# Substitutions in a nanobody against a bacterial four-helix bundle

A tyrosine near the end of a helix is the landmark of this site on a bacterial four-helix bundle protein. Around it lie a phenylalanine, leucines, a glycine and several charged side chains. The binder is a nanobody (VHH) of 114 residues. Every structure and change in binding described here is a computed prediction, with no measurement behind it.

Target sequence: MEKSTSFPSEEKFCLIDQLRRAAVTITSNIAEGFNRKTPLDKIHFYYTAISSVSEIQSQLYIAHDLQYITVKTFSNLMSESVEIHKLINGLIKYMKNHT

Starting nanobody sequence: QVQLQESGGGLVQAGGSLRLSCAASGSSLSLRVVGWYRQAPGKQREFVAISVLSLTDYAGSVKGRFTISRDNAKNTVYLQMNSLEPEDTAVYYCNVDVDGREYWGQGTQVTVSA

Structure prediction before any mutation:
């Protein structure tokens, strides 16, 4: 094999699709929480966004272990996911300080 | 160490415009919750505007007149203030949350004369 990408292409596409869905879920839940009026509604959406960050992180470990992504790509994406988690925590703090 | 430096304040006549800048060092603002607050003499510090990703929100008293924006390449956030009123007179502060800690600038004075 010219490349270590001999894993079933169906499995690789499923993983990529899961990563894309989780990313969309993060942005959608941040926006939804931002537009809600009550802290209870907001916190629900923000914690759902955090769960989606955790899902991305889990899928990144799997993608790296299966050699679908390089260590450099893994490190960059993992670092970005950590920064998104911190952003959501900052948004939760803002919500608590203004309600 | 995160540091924020506000600038662009000054004296302006009612109906005028100012653009405030907040330059950050020690951390990137691109994935941070960034806000503008103000404190008039004898009053508590109050919320003005917030920016997170592509989302923004404003205090009701400034909505439609003020716009928060960013230049991530310059690590700078802006507050464009239009149709200024004497009630907008205050020290304006920018604020960022980094890793659970809030950082504040020293503030810039905006004075709107009648």
């Amino acid at each position: 094999m010219e490349k270590s990408t001999s894993f079933p292409s169906e499995e690789k596409f499923c993983l990529i699709d899961q990563l894309r869905r989780a990313a969309v879920t993060i942005t959608s839940n941040i926006a939804e929480g931002f537009n809600r009026k009550t802290p209870l509604d907001k916190i629900h959406f923000y914690y759902t966004a955090i769960s989606s960050v955790s899902e991305i992180q889990s899928q990144l470990y799997i993608a790296h272990d299966l050699q679908y992504i390089t260590v450099k790509t893994f490190s960059n994406l993992m670092s970005e996911s950590v920064e998104i988690h911190k952003l959501i925590n900052g948004l939760i703090k803002y919500m608590k300080n203004h309600t | 160490q995160v540091q924020l430096q506000e600038s662009g304040g000054g004296l302006v006549q009612a109906g005028g415009s100012l653009r405030l800048s907040c330059a950050a060092s020690g951390s990137s603002l691109s994935l941070r919750v960034v806000g503008w607050y103000r404190q008039a003499p004898g009053k508590q510090r109050e919320f003005v505007a917030i920016s997170v990703l592509s989302l923004t929100d404003y205090a009701g008293s400034v909505k439609g007149r003020f716009t928060i924006s960013r230049d991530n390449a310059k690590n700078t956030v802006y507050l464009q203030m239009n149709s200024l009123e004497p009630e907008d007179t205050a020290v304006y502060y920018c604020n960022v949350d980094v890793d659970g800690r809030e950082y504040w600038g020293q503030g810039t004075q905006v004075t709107v004369s009648a």

Numbering runs sequentially along each chain and follows no antibody scheme. Each trial alters the current lead, initially the starting nanobody, and is compared with it.

## Trial 1: V52N

Q: Binder V52, in CDR2, packs against target F34, L87 and L91. Is V52N predicted to be an improvement or a regression in binding?

A: A large regression, so the current lead stays. The variant cannot be placed on the target with confidence. Asparagine is close to valine in size, but its amide needs hydrogen-bond partners, which these hydrophobic neighbours probably cannot supply.

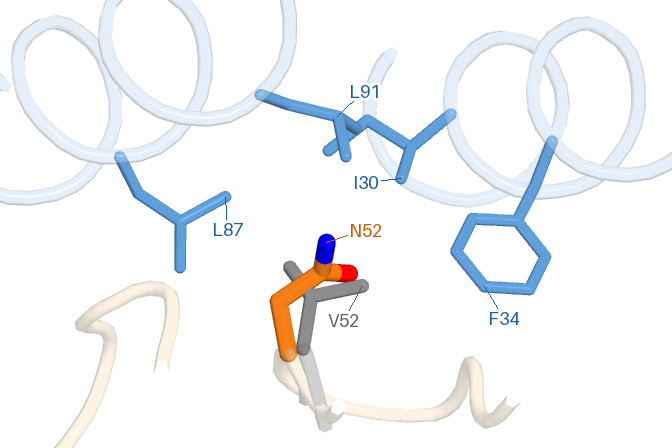
V52N, laid onto the earlier design's pose, beside target I30, F34, L87 and L91, with the old side chain gray, the new one orange and target residues blue. Throughout, dashed lines are the polar contacts of just the one model drawn; the text follows the consensus of the predictions, so the two can differ.

## Trial 2: T56N and D97N

Q: Binder T56, in CDR2, only grazes target F34. Binder D97, in CDR3, rests on target G90 and forms a salt bridge with K93. Are T56N and D97N worth making together?

A: Probably not; binding is predicted to fall steeply, and neither is kept. No reliable pose emerges. Removing the charge that pairs with target K93 is a plausible cause, although T56N may share the blame.

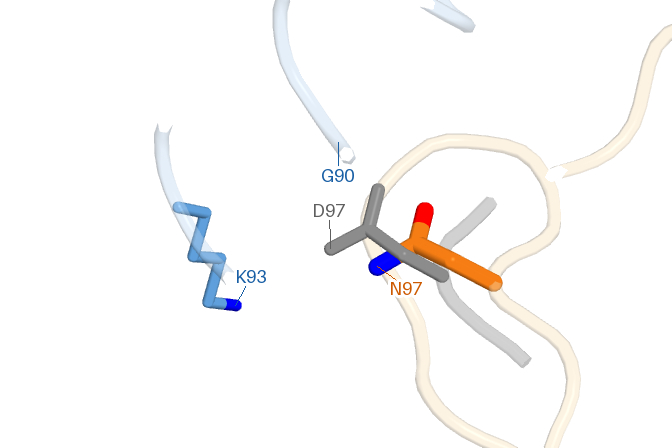
Binder substitution D97N beside target G90 and K93.

## Trial 3: I50M and E102Y

Q: Binder I50, in CDR2, packs against target F34 and Y94, while binder E102, in CDR3, lies against target K93. Are I50M and E102Y bad news for binding?

A: No, good news: predicted binding rises, and both enter the current lead. M50 keeps the same aromatic partners. Y102 still lies against target K93 and adds a hydrogen bond to target N97.

Elsewhere, binder D57 trades its packing on target F34 for a hydrogen bond to Y94. Binder Y37 loses its hydrogen bond to target H98, and binder L55 leaves target A31. Flexible methionine may fit the aromatic rings better, but the gain cannot be assigned to either substitution alone.

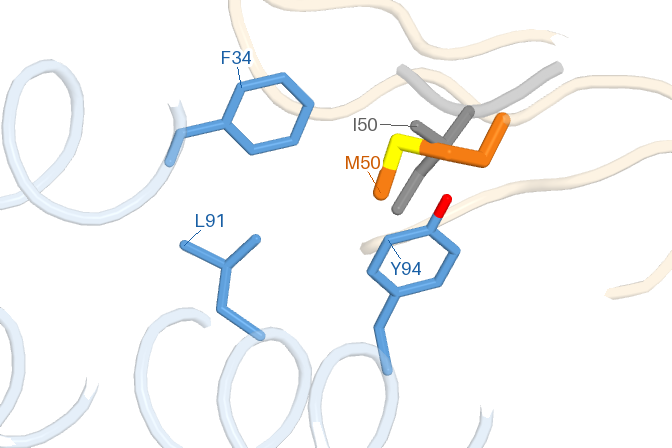
I50M beside target F34, L91 and Y94.

## Trial 4: V33L

Q: Binder V33, in CDR1, sits against target G90 and L91. Would V33L make the binder better?

A: Probably, yes. Predicted binding improves, and L33 joins the current lead. It keeps target L91 and reaches Y94 in place of G90, while binder Y102 loses its hydrogen bond to target N97. Leucine extends one carbon further than valine, which probably lets it bury more hydrophobic surface against the tyrosine ring.

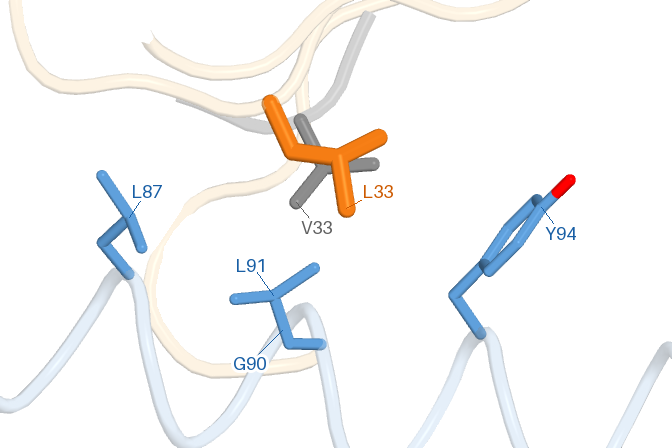
V33L beside target L87, G90, L91 and Y94.

## Trial 5: T56I and D57G

Q: In CDR2, binder T56 brushes target F34, and binder D57 hydrogen-bonds to target Y94. How do T56I and D57G affect the predicted favourability of binding?

A: It drops sharply, and the current lead stands. The modelled complex is too uncertain to read. Glycine cannot make the side-chain hydrogen bond and may loosen the backbone, but the effect of T56I cannot be separated from this.

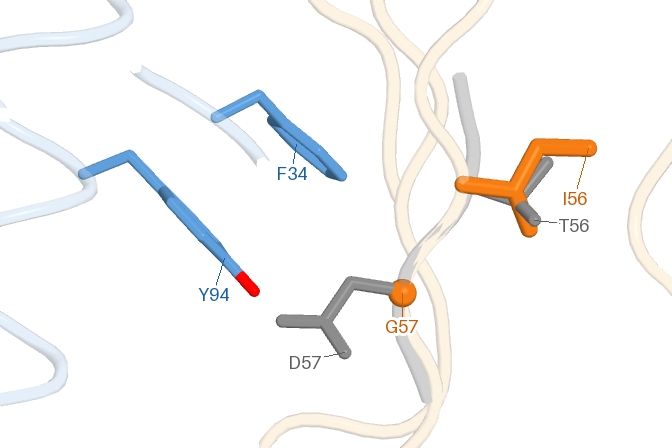
D57G and T56I, laid onto the earlier design's pose, beside target F34 and Y94.

## Trial 6: V52F

Q: Binder V52 now packs against target F34 and L87. Does V52F improve on the current lead or set it back?

A: It is a large predicted setback, with no dependable pose, so valine stays. Phenylalanine is hydrophobic but probably too bulky for the space. Together with V52N, this suggests that the position needs a side chain that is both compact and nonpolar.

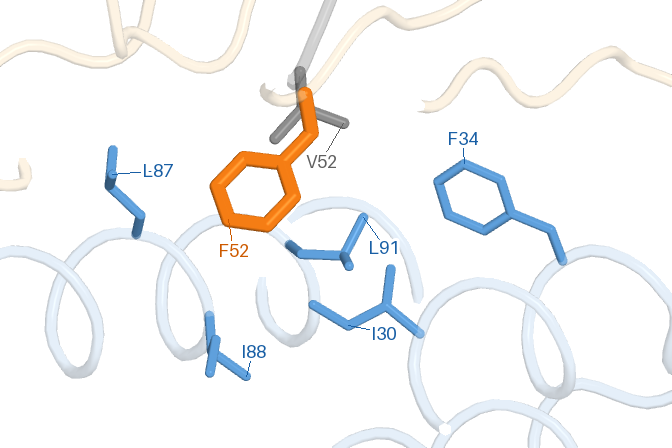
V52F beside target I30, F34, L87, I88 and L91.

## Trial 7: R32W and G100N

Q: Binder R32, in CDR1, forms a salt bridge with target E83. The backbone of binder G100, in CDR3, hydrogen-bonds to target K93. Is the pairing of R32W and G100N worthwhile?

A: Probably not; much weaker binding is expected, and both are discarded. W32 finds no stable contact, and N100 only skims target N89 and K93. Binder L33 gains packing on target G90, and binder Y102 regains its hydrogen bond to target N97. These apparently fail to offset the lost salt bridge and backbone hydrogen bond, though which loss matters more is unresolved.

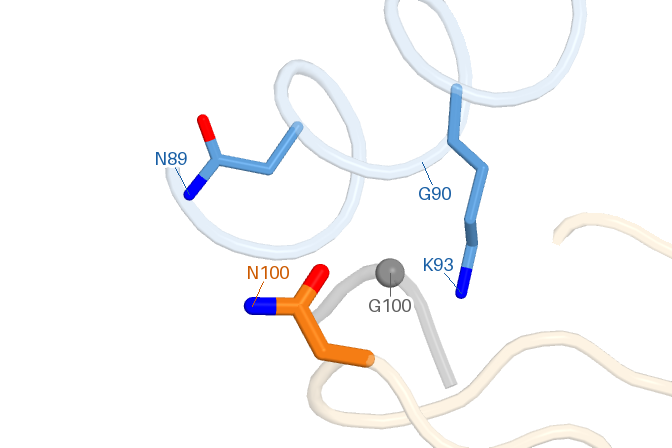
G100N beside target N89, G90 and K93.

## Trial 8: L33K

Q: Binder L33 packs against target L91 and Y94. Does L33K spell trouble for binding?

A: Yes, predicted binding suffers badly, and leucine is retained. No convincing arrangement of the complex is found. Lysine would bring a charge into a hydrophobic contact near the target's own positive K93, and both burial and repulsion could be costly.

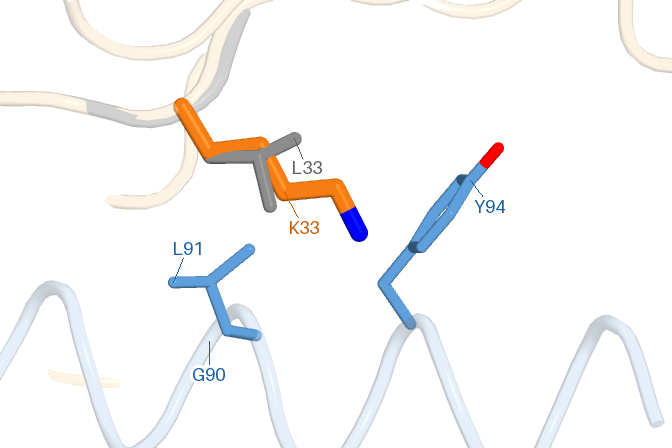
L33K, laid onto the earlier design's pose, beside target G90, L91 and Y94.

## Trial 9: L53M

Q: Binder L53, in CDR2, lies against target I30 and L87. Would L53M give a better binder?

A: Probably not; predicted binding is weaker, so the current lead is unchanged. M53 keeps target L87 but loses I30. Leucine's forked end may span the two target residues better than an unbranched chain does.

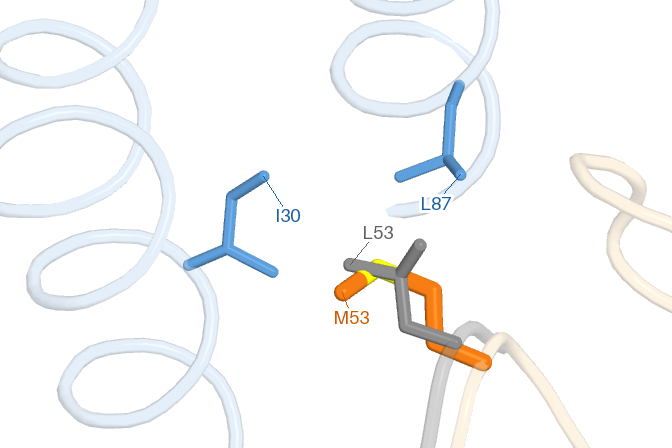
L53M beside target I30 and L87.

## Trial 10: L33T

Q: Binder L33 contacts target L91 and Y94. What does L33T do to the computed favourability of binding?

A: It falls a long way, and the substitution is dropped. The variant's position on the target is uncertain. Threonine is shaped much like the original valine, so it probably falls short of target Y94 while also placing a hydroxyl in a hydrophobic spot.

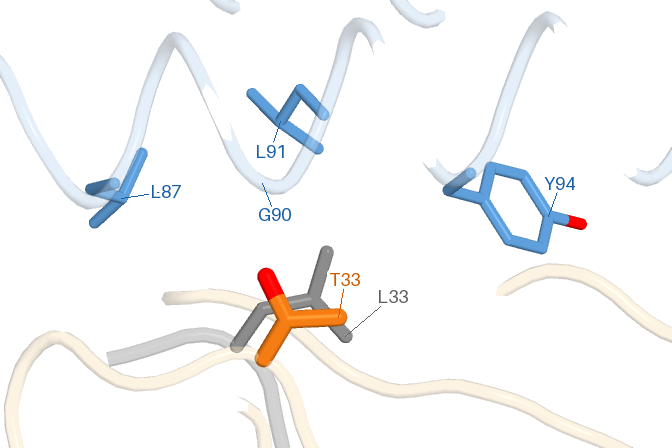
L33T beside target L87, G90, L91 and Y94.

## Trial 11: L33I and M50I

Q: Binder L33 packs on target L91 and Y94, and binder M50 on target F34 and Y94. Are L33I and M50I together an improvement or a regression?

A: A predicted regression, so L33 and M50 stay. I33 touches target G90 and L91, as valine did, and misses Y94. I50 keeps both aromatic partners. Binder D57 gives up its hydrogen bond to target Y94 and returns to F34, while binder L55 gains target I30.

Reduced contact with target Y94 may explain the decline. Both new side chains branch next to the backbone, which may fit less well here, but neither is tested alone.

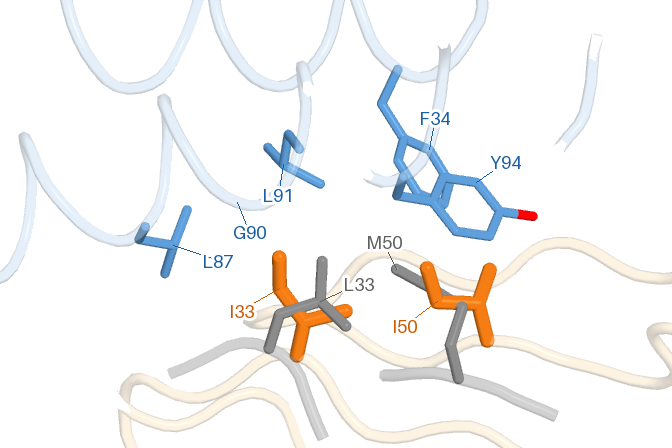
L33I and M50I beside target F34, L87, G90, L91 and Y94.

## Trial 12: L53V and D99F

Q: Binder L53 packs on target I30 and L87. Binder D99, in CDR3, lies against target K86 and hydrogen-bonds to N89. Are L53V and D99F worth adopting?

A: Probably not; a large loss of binding is predicted, and neither is carried forward. There is no trustworthy pose to inspect. Valine may be too short for leucine's contacts, and phenylalanine offers neither aspartate's hydrogen bond nor its charge. Either could be responsible.

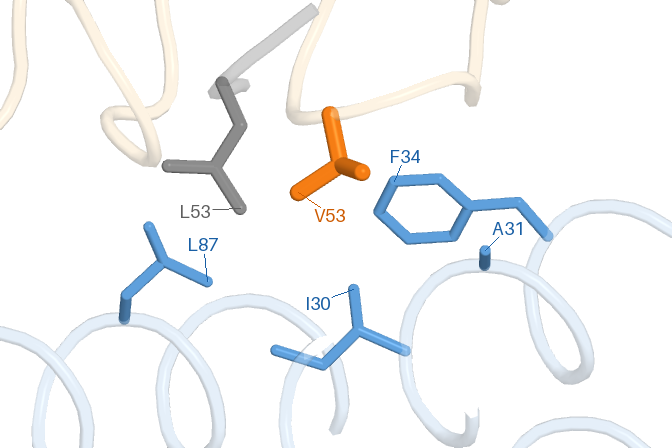
L53V beside target I30, A31, F34 and L87.

## Trial 13: D99K

Q: Binder D99 touches target K86 and hydrogen-bonds to target N89. Is D99K, on its own, bad news for binding?

A: Yes, modelled binding deteriorates greatly, and aspartate remains. The variant has no well-defined pose. Lysine probably repels target K86 and disrupts the bond to N89, which suggests that this position prefers a negative charge.

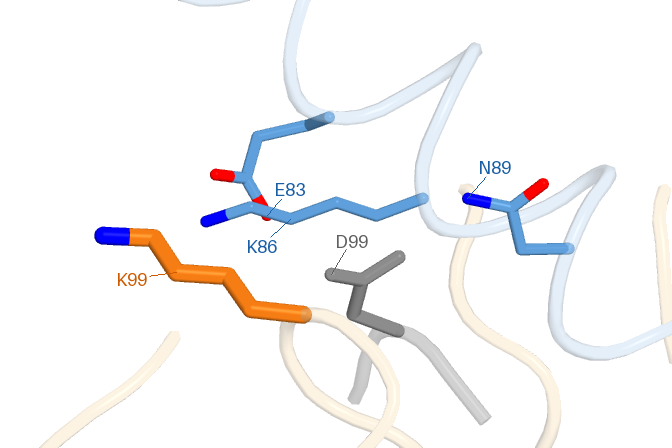
D99K, laid onto the earlier design's pose, beside target E83, K86 and N89.

## Trial 14: Y102D

Q: Binder Y102 now makes only glancing contact with target Y94 and N97. Would Y102D improve the binder?

A: Probably, yes. Stronger binding is predicted, and D102 enters the current lead. It forms a salt bridge with target K93, joining binder D97 on that lysine. Binder G100 loses its backbone hydrogen bond to target K93, and binder L53 loses target I30.

Exchanging a loosely engaged ring for a charge pair likely outweighs those losses. Geometry may matter too, since the original E102 carried the same charge but only packed against the lysine.

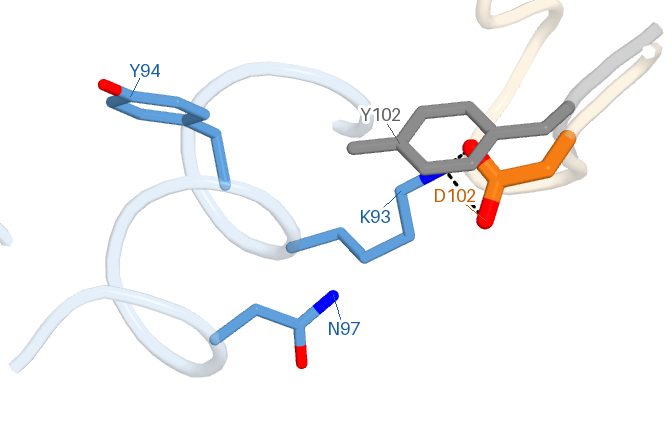
Y102D beside target K93, Y94 and N97.

## Trial 15: D97E

Q: Binder D97 forms a salt bridge with target K93. How does D97E affect the predicted favourability of binding?

A: It goes down, so D97 is kept. E97 barely reaches target G90 and K93, and binder D99 loses its hydrogen bond to target N89. New packing appears between binder L31, L33 and L55 and target L87, G90 and A31, respectively, but does not seem to compensate. The charge is unchanged, so the extra carbon probably moves the carboxylate out of position.

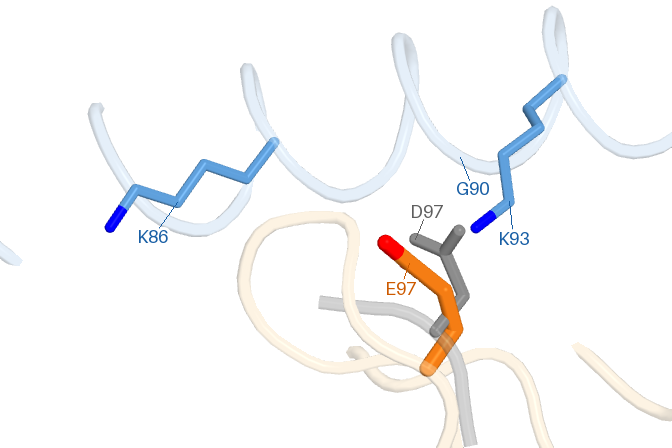
Binder substitution D97E beside target K86, G90 and K93.

## Trial 16: L33R

Q: Binder L33 rests against target L91 and Y94. Is L33R a step forward or back for binding?

A: A large step back is predicted, and leucine stays. R33 packs on target Y94 and hydrogen-bonds to the backbone of G90, but it loses L91 and brings its positive charge close to K93. Binder Y37 gains packing and a hydrogen bond with target H98, binder V52 regains target L91, and binder D99 loses its bond to target N89. As with lysine, an ill-placed charge is the likely cost, even with these added contacts.

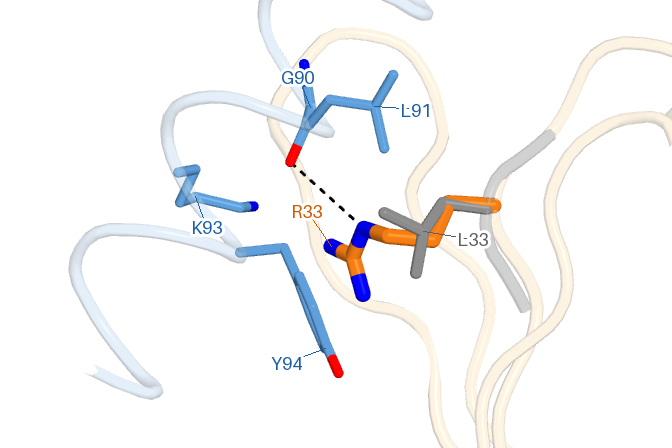
L33R beside target G90, L91, K93 and Y94.

## The final design

The best design is the one from trial 14. It carries V33L, I50M and E102D, the last reached by way of tyrosine. It is predicted to bind far better than the starting nanobody, with a confidently modelled interface.

Final nanobody sequence: QVQLQESGGGLVQAGGSLRLSCAASGSSLSLRLVGWYRQAPGKQREFVAMSVLSLTDYAGSVKGRFTISRDNAKNTVYLQMNSLEPEDTAVYYCNVDVDGRDYWGQGTQVTVSA

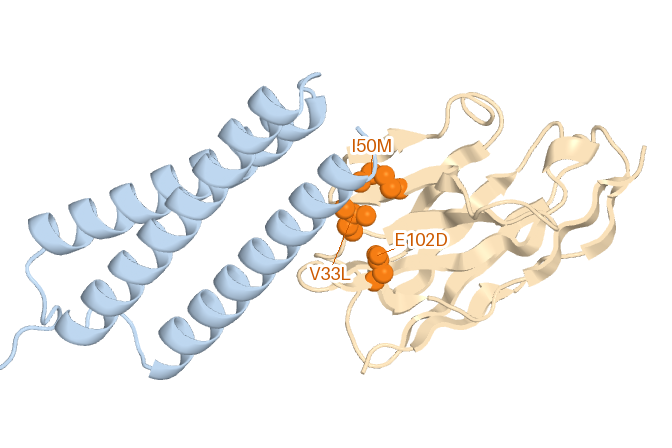
The whole final complex, with the target pale blue, the binder pale orange and the side chains that differ from the start as orange spheres.

## What this target wants from a binder

The predictions favor closely fitted nonpolar side chains over target F34, L87, L91 and Y94. On the binder, that means leucine at 33 to reach both target L91 and Y94, compact valine at 52, and leucine at 53 against target L87. Methionine suits binder position 50, although its own contribution is never isolated. Binder L55 covers target F34, and framework F47 packs on target Y94 and H98.

Around this patch, the predictions favor complementary charges. Binder D97 and D102 pair with target K93, binder D99 meets target K86 and N89, and binder R32 pairs with target E83. Binder D57 adds a hydrogen bond to target Y94. The evidence for keeping R32 and D57 comes only from paired substitutions.

On the binder, the predictions disfavor positive charge at 33 or 99, a small polar residue at 33 or 52, a bulky ring at 52, methionine at 53, and the longer glutamate at 97. Matching the target's chemistry appears to help most when the side chain also has the length and shape to meet its partner.